# Minibinder design against a cupin type-2 domain-containing protein

The target is a cupin type-2 domain-containing protein from the Terrabacteria group.

Target sequence, possibly a single domain: MYYYSYMYPYQYYSNAPMYAYDRQPVYPYFPGPFDRGESNGYWYPQYEDERITLKDYGKQPFVVNIEEAAEQNNTFRTALWTGNHLQVTLMSIPVGGDIGLEVHPDVDQFLRIEEGEGVVKMGDSESNLTFQRNVTEDFAIMVPAGKWHNVINTGNEPLKLYSIYAPPEHPFGTVHRTKTEAMAAENQS

Starting minibinder: VPRASLEENGRIYFPDGMTEEQIVEDRRKILEWLEQNPAAKREADRRRAEAKAAHKARKRGRR

This is the structural model for those sequences.
Amino acid sequence: MYYYSYMYPYQYYSNAPMYAYDRQPVYPYFPGPFDRGESNGYWYPQYEDERITLKDYGKQPFVVNIEEAAEQNNTFRTALWTGNHLQVTLMSIPVGGDIGLEVHPDVDQFLRIEEGEGVVKMGDSESNLTFQRNVTEDFAIMVPAGKWHNVINTGNEPLKLYSIYAPPEHPFGTVHRTKTEAMAAENQS
Amino acid sequence: VPRASLEENGRIYFPDGMTEEQIVEDRRKILEWLEQNPAAKREADRRRAEAKAAHKARKRGRR
């Protein structure tokens, strides 16, 4: 049987409301590109994006918008908070890249995808990764100690995530700009 | 051998039972097909951007 397309997005739109006359008053329309104006809203020249300083805040009390921190990060790995019992890192995985197949014998790892899409592989041996899941924004990934795992960026944009190691895995203040840099650091230790 | 597929939301789905090498290869084949089919590529890119924007809007509005 040959494929027939269900690429009929109009089925969605044919059921859309017909309030073309009394549009949403917010701004996507009024006075947006649809009516006759260039601007579709009003904004103040107030700064609206305060960049988070990405560094290891250590064992200090700390509160952060973790989604914004992860999306802002452009390094392969940046330690954000290293305590006695857990460590939070931010990761950005380039298009076509991956975290790297690895195992942590004595560390549980939590990962949360904040932007992008990928595939998670896990298994009991390096050559037998039988667990597989597609992941995207807001997916959580739990990797038990001793489980081989990798996360592959299968999307068309950088995969932004944060990871929690329990106990800490990397030195305080770790920054790896690239996967190659991360692998080089592993070999020197 | 299971095969990856291009979903309606413009994302590529990878069924269970694929090796990492197969995932990389099937992704490459789908991307190559999209480059050879510009209208399909534009539509897939548009749908993916719409799904991402809708998800972020719902997330911020839920509380």
């Amino acid at each position: 049987m040959y494929y027939y397309s269900y690429m009929y997005p109009y089925q969605y739109y044919s059921n859309a409301p017909m309030y073309a006359y009394d549009r949403q008053p917010v701004y996507p329309y009024f006075p947006g590109p649809f009516d006759r104006g260039e601007s579709n809203g009003y904004w103040y020249p107030q700064y609206e994006d305060e960049r988070i300083t990405l560094k290891d805040y250590g064992k200090q009390p700390f509160v952060v918008n973790i989604e914004e921190a992860a999306e802002q990060n452009n390094t392969f790995r940046t330690a954000l908070w290293t305590g006695n019992h857990l460590q939070v890192t931010l990761m950005s995985i380039p298009v076509g890249g991956d975290i790297g197949l690895e195992v942590h014998p004595d560390v549980d790892q939590f990962l949360r995808i904040e932007e992008g899409e990928g595939v998670v592989k896990m298994g009991d041996s390096e050559s037998n990764l039988t667990f597989q899941r597609n992941v995207t924004e807001d997916f959580a990934i739990m990797v038990p100690a001793g489980k081989w795992h990798n996360v592959i960026n299968t999307g068309n944009e950088p995969l932004k995530l944060y990871s929690i190691y329990a106990p800490p895995e990397h030195p305080f203040g770790t920054v790896h700009r690239t996967k190659t840099e991360a692998m080089a650091a592993e070999n020197q230790s | 051998v299971p095969r990856a597929s291009l979903e309606e939301n413009g994302r590529i789905y990878f069924p269970d039972g694929m090796t990492e090498e197969q995932i990389v290869e099937d992704r490459r084949k789908i991307l190559e097909w999209l480059e050879q089919n510009p209208a399909a590529k534009r539509e897939a890119d548009r749908r993916r951007a719409e799904a991402k924007a809708a998800h972020k809007a719902r997330k911020r509005g839920r509380r």

All structures and binding outcomes here are computed predictions, not experimental measurements.

## Trial 1: E8F, R11Y and M18S

The calculation strongly disfavors E8F, R11Y and M18S relative to the starting design, which remains the current lead. Before mutation, Arg11 on the binder's second strand forms salt bridges with target Glu117 and Glu137 and a hydrogen bond with Thr136. In the binder's loops, Met18 makes a backbone hydrogen bond with target Lys121, while Glu8 has no stable partner. The variant cannot be placed reliably, but losing a positive charge beside the glutamates is a plausible cost.

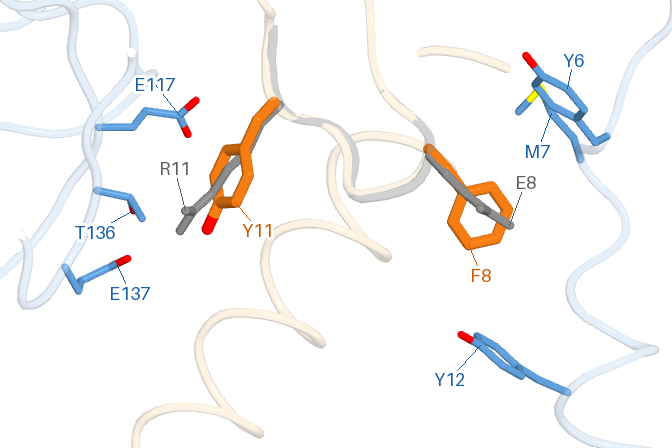
R11Y and E8F overlaid on the earlier pose near target Glu117, Thr136 and Glu137, with old side chains gray, new ones orange and target residues blue. In every panel, a dashed line is a polar contact in that particular model; the text goes by what most predictions agree on, which may be fewer bonds.

## Trial 2: E20N, R48H and E50F

E20N, R48H and E50F together are predicted to diminish binding. In the current lead, Glu20 on helix 1 rests against target Lys121 and Ile152 and hydrogen bonds to Asn150. On helix 2, Arg48 hydrogen bonds to target Asn156, and Glu50 makes no lasting contact. Histidine may be too short to replace Arg48, though the variant's placement is too uncertain to tell.

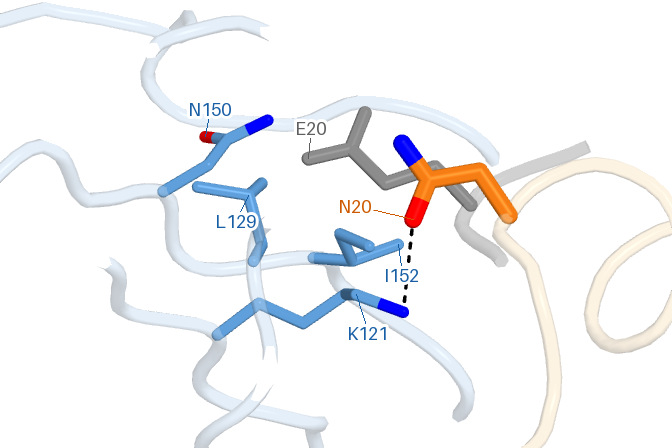
E20N beside target Lys121, Leu129, Asn150 and Ile152.

## Trial 3: E8V, P15Q and K59M

A large drop in predicted binding follows E8V, P15Q and K59M. Binder Lys59, late in helix 2, pairs with target Glu67 and Asp138, which neutral methionine cannot do. Pro15 makes a backbone hydrogen bond with target Gln132, and glutamine may loosen that loop. Position 8 has no steady contact to lose. With no dependable model of the complex, these explanations remain tentative.

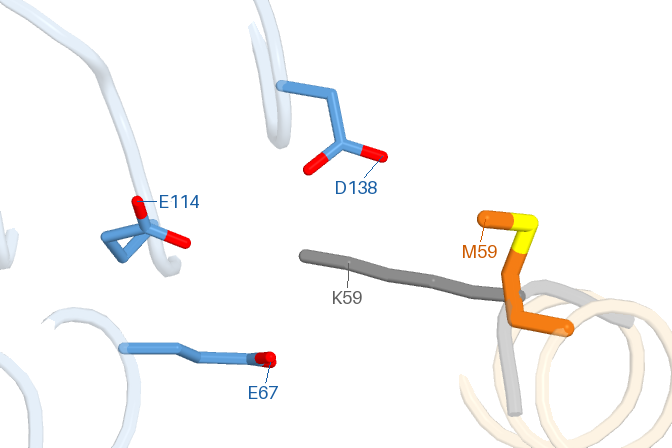
K59M overlaid on the earlier pose near target Glu67, Glu114 and Asp138.

## Trial 4: F14T and E20Q

The pair F14T and E20Q is disfavored by the calculation. Binder Phe14 lies against target Val119 and Thr154 while its backbone hydrogen bonds to Gln132 and Asn134. Threonine would cover less of that surface, and Gln20 removes a negative charge near target Lys121. No trustworthy pose emerges to show what either does.

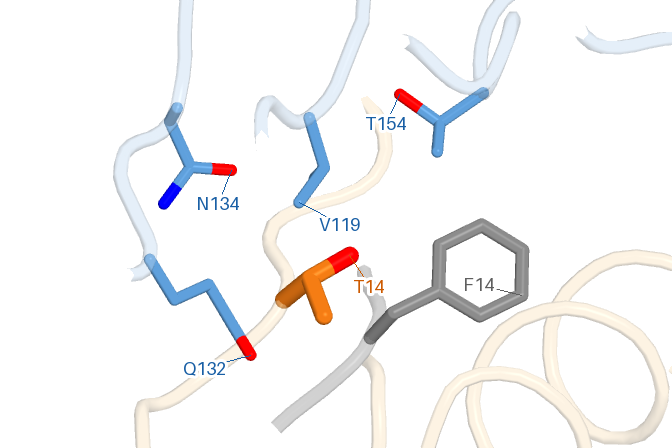
F14T among target Val119, Gln132, Asn134 and Thr154.

## Trial 5: F14L, E43A and K59R

Combining F14L, E43A and K59R is predicted to diminish binding sharply, and the binder's position becomes uncertain. Arg59 keeps its predecessor's charge, and Glu43 on helix 2 has no regular target partner. Leucine remains hydrophobic but lacks the flat ring of Phe14, so poorer packing against target Val119 and Thr154 is one possible cause.

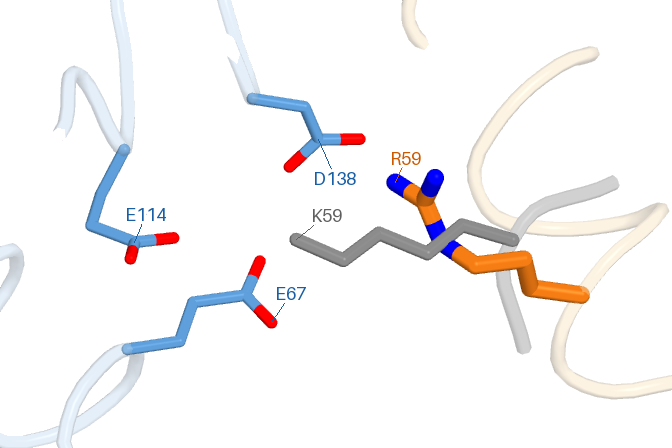
K59R overlaid on the earlier pose beside target Glu67, Glu114 and Asp138.

## Trial 6: H55R and K56R

H55R and K56R leave predicted binding essentially unchanged, so the current lead stands. The binder shifts, and position 55 on helix 2 trades its hydrogen bond to target Asp138 for a glancing contact with Glu137. Position 56, previously unengaged, forms salt bridges with target Glu71, Glu115 and Glu137. The gain and loss may cancel.

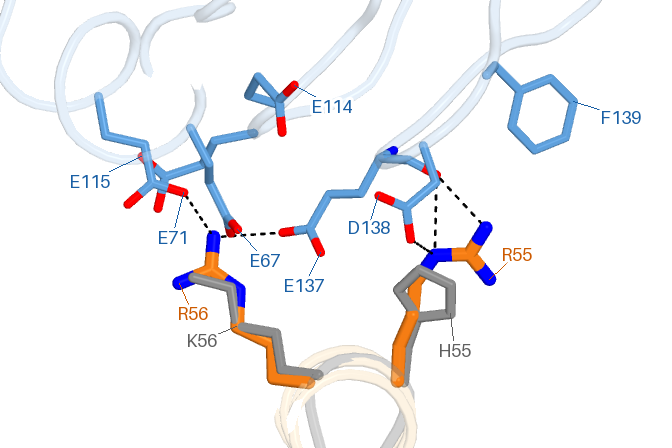
K56R and H55R, with the old binder overlaid on the new pose, near target Glu71, Glu115, Glu137 and Asp138.

## Trial 7: D16P and R27H

D16P with R27H is predicted to boost binding greatly, and this variant becomes the current lead. Loop residue 16 gives up a salt bridge to target Arg133 and only brushes Gln132. His27 on helix 1 preserves the arginine's hydrogen bonds to the backbone of target Thr154 and Gly155, and its packing on Thr154.

As the binder resettles, its Met18 gains a backbone hydrogen bond with target Gln132, Glu20 meets Leu129, and Ile23 rests on Val119. A stiffer loop and a more compact residue at 27 may allow a closer fit, though their contributions cannot be separated.

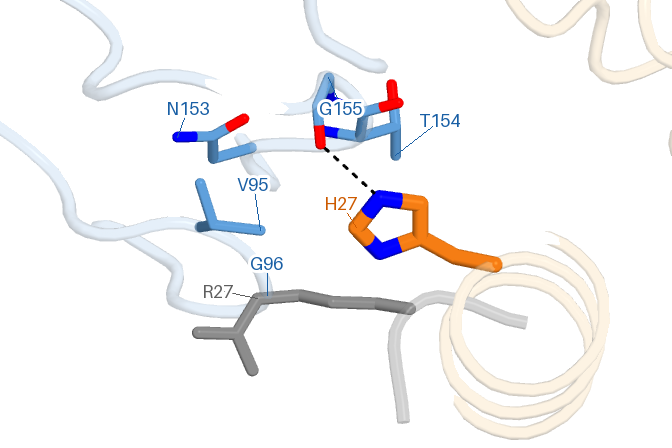
R27H near target Val95, Gly96, Asn153, Thr154 and Gly155.

## Trial 8: L31Q and K59R

Against the new lead, L31Q and K59R are heavily disfavored by the calculation. Leu31 on helix 1 grazes target Val95, Gly155 and Asn156, whereas glutamine grazes only Asn156. In the shifted pose, Arg59 keeps the salt bridge to target Asp138 and adds others to Glu67 and Glu114. These contacts do not explain so large a loss, although Leu31 might help stabilize the binder's own fold.

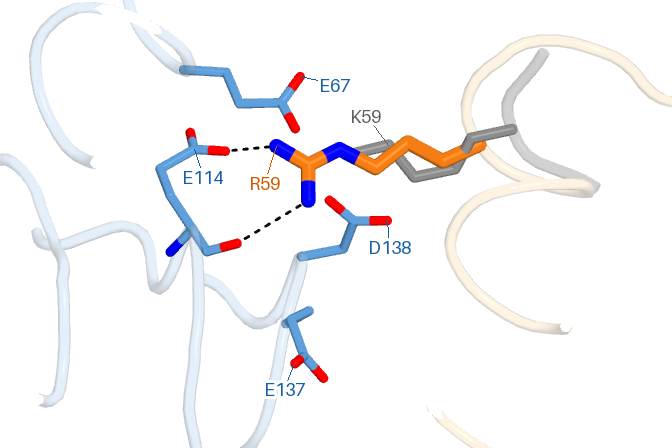
K59R, with the old binder overlaid on the new pose, near target Glu67, Glu114, Glu137 and Asp138.

## Trial 9: P15F, R48L and K52L

Predicted binding falls steeply with P15F, R48L and K52L. In the current lead, binder Arg48 pairs with target Glu117 and hydrogen bonds to Asn156, while Lys52 on the same helix pairs with Glu157 and leans on Glu137. Leucines cannot complement this acidic patch, and Phe15 may disturb the loop bonded to target Gln132. Both ideas are inferences, since the variant has no reliable placement.

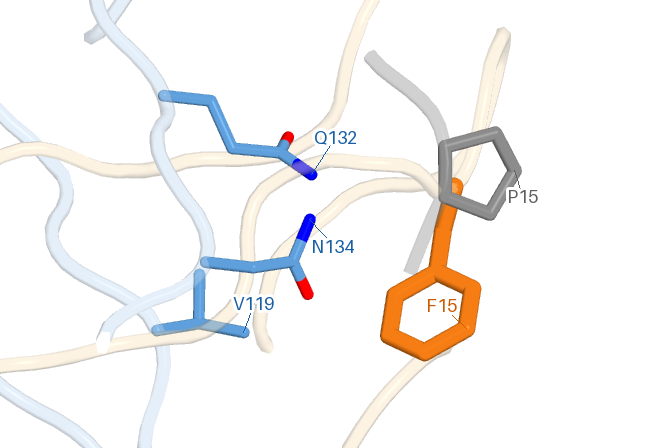
P15F overlaid on the earlier pose near target Val119, Gln132 and Asn134.

## Trial 10: R11V, I12M and K41R

The calculation disfavors R11V, I12M and K41R. Binder Val11 only skims target Glu117, losing the arginine's salt bridge there and its hydrogen bond to Thr136. Neighboring Met12 stays marginal, like the isoleucine, and position 41 on helix 2 stays unengaged. The binder moves, gaining some packing through Leu31 and Arg48, but its Ile23 leaves target Val119 and its Arg48 loses the hydrogen bond to Asn156. Arg11 may help hold the whole pose.

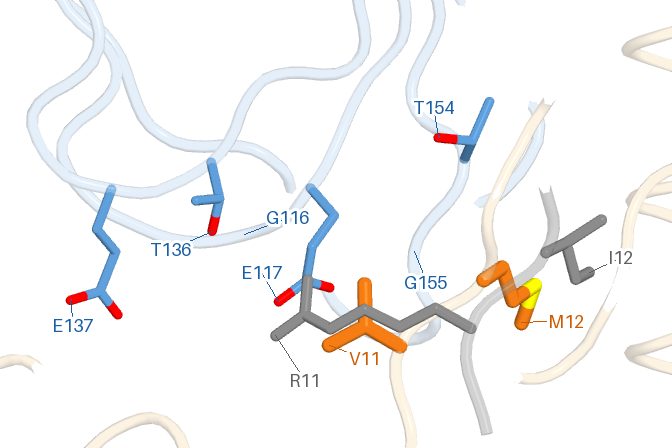
R11V and I12M near target Glu117, Thr136, Glu137, Thr154 and Gly155.

## Trial 11: E8P, E20S and A51S

E8P, E20S and A51S are favored by the calculation and carry forward into the current lead. Binder Ser20 gives up the glutamate's hydrogen bond to target Asn150 and only lightly meets Lys121, Leu129 and Ile152. Neither Pro8 in its loop nor Ser51 on helix 2 makes steady contact. In the adjusted pose, binder Arg11 gains a hydrogen bond to the backbone of target Gly116, and Arg48 lies against Glu157. The benefit may be indirect, through extra room at position 20 or a firmer loop.

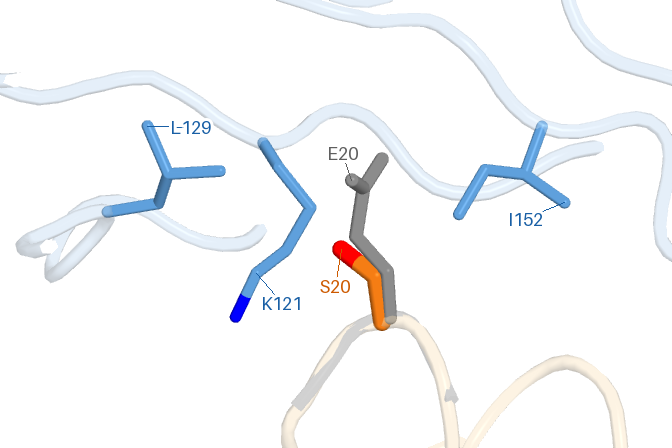
E20S, with the old binder overlaid on the new pose, beside target Lys121, Leu129 and Ile152.

## Trial 12: E7W, R11Q and W33K

With E7W, R11Q and W33K, predicted binding diminishes markedly. Binder Gln11 still touches and hydrogen bonds to target Glu117, but the salt bridges to Glu117 and Glu137 and the bond to Gly116 disappear. The pose changes, and binder Lys52 also loses its salt bridge to Glu137. Polarity alone seems insufficient at position 11. Positions 7 and 33 have no steady target contact before or after, though they could affect folding.

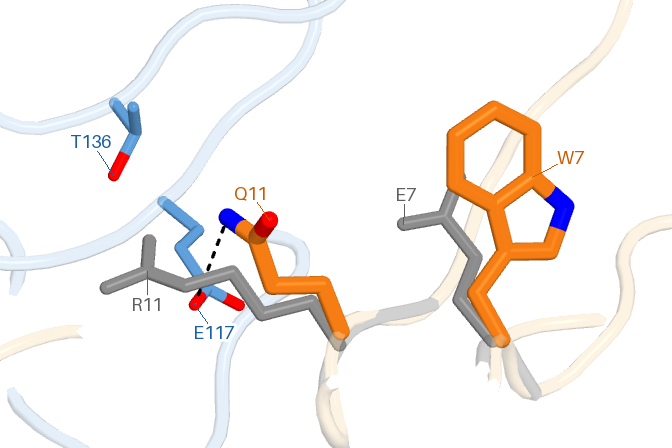
R11Q and E7W, with the old binder overlaid on the new pose, and target Glu117 and Thr136 drawn.

## Trial 13: S5H, Y13S and K29S

S5H, Y13S and K29S are strongly disfavored by the calculation. Tyr13 on the binder's second strand sits against target Asn134, which serine scarcely reaches. Binder position 5 loses a faint contact with target Ser5, and position 29 remains unengaged. As the binder shifts, its Arg11 loses its bonds to target Gly116 and Glu137, suggesting that the tyrosine helps seat the strand.

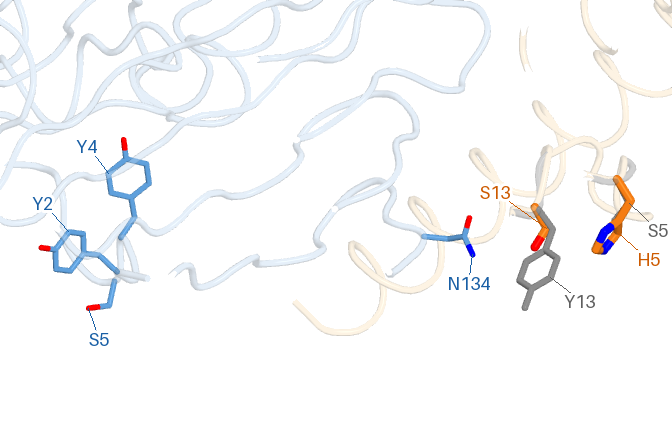
S5H and Y13S with target Tyr2, Tyr4, Ser5 and Asn134.

## Trial 14: G17A and S20H

The calculation predicts much weaker binding for G17A and S20H. Binder Ala17, like the glycine, just grazes target Gln132. His20 presses on target Asp98 and Ile152, and in the altered pose binder Ile23 loses its packing on Val119 and Lys121. Binder Arg11 swaps its hydrogen bond from target Gly116 to Thr136. The ring may displace helix 1, or alanine may strain a turn suited to glycine.

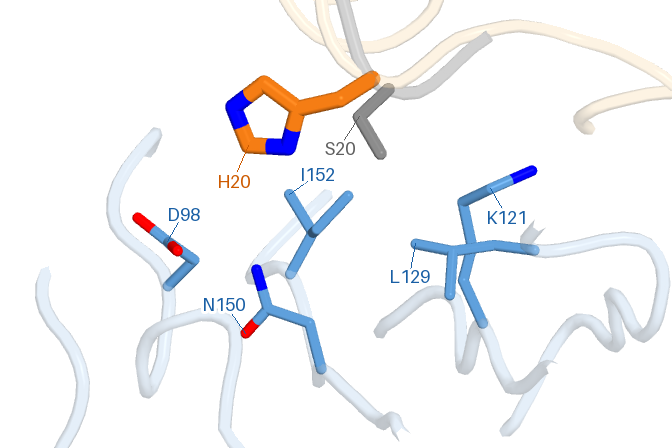
S20H among target Asp98, Lys121, Leu129, Asn150 and Ile152.

## Trial 15: I23Y, Q36S and K52Y

I23Y, Q36S and K52Y are predicted to diminish binding severely, and no credible pose results. Tyrosine may be too bulky where binder Ile23 fits against target Val119 and Lys121. At position 52, it cannot reproduce the lysine's salt bridges to target Glu115, Glu137 and Glu157. Binder Gln36 has no lasting contact to lose.

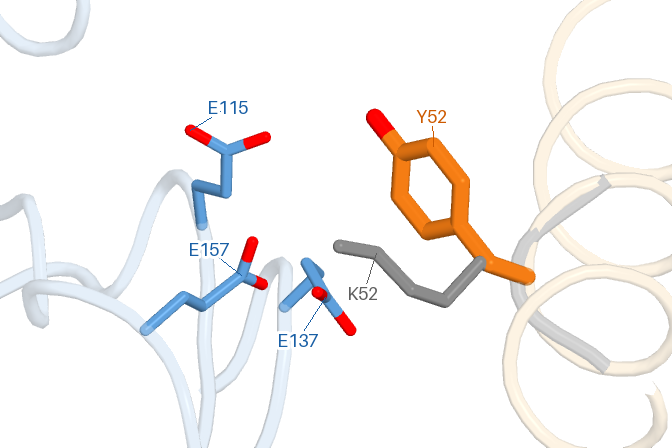
K52Y overlaid on the earlier pose near target Glu115, Glu137 and Glu157.

## The best design and what the target favors

The best design comes from trial 11 and carries E8P, D16P, E20S, R27H and A51S. The calculation strongly favors it over the start and models its interface with confidence.

Final sequence: VPRASLEPNGRIYFPPGMTSEQIVEDHRKILEWLEQNPAAKREADRRRAESKAAHKARKRGRR

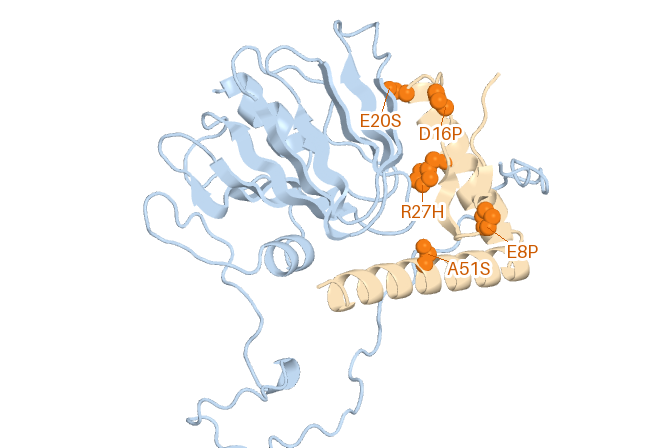
The final complex, with the target pale blue, the binder pale orange and side chains that differ from the start shown as orange spheres.

Every trial combines mutations, so preferences at single positions are inferred. The predictions favor positive side chains facing the target's acidic surface: binder Arg11 at Glu117 and Glu137, Arg48 at Glu117 and Glu157, Lys52 at Glu115, Glu137 and Glu157, and Lys59 at Glu67 and Asp138. Binder His55 also bonds to Asp138 but appears replaceable, at least alongside K56R.

Beside this charged region, they favor aromatic binder residues at 13 and 14, with Tyr13 on target Asn134 and Phe14 on Val119 and Thr154, and aliphatic Ile23 on Val119 and Lys121. The binder loop at Phe14, Pro15 and Met18 supplies backbone hydrogen bonds to target Gln132, Asn134 and Lys121, and the favored designs have proline at 16. Binder His27 reaches the backbone of target Thr154 and Gly155, and a small serine suits position 20.

The predictions argue against removing the positive charges, shrinking the aromatics at 13 and 14, or placing rings at 20 and 23. Extra salt bridges alone do not guarantee better predicted binding, and the favored variants each give up a polar contact while gaining others elsewhere.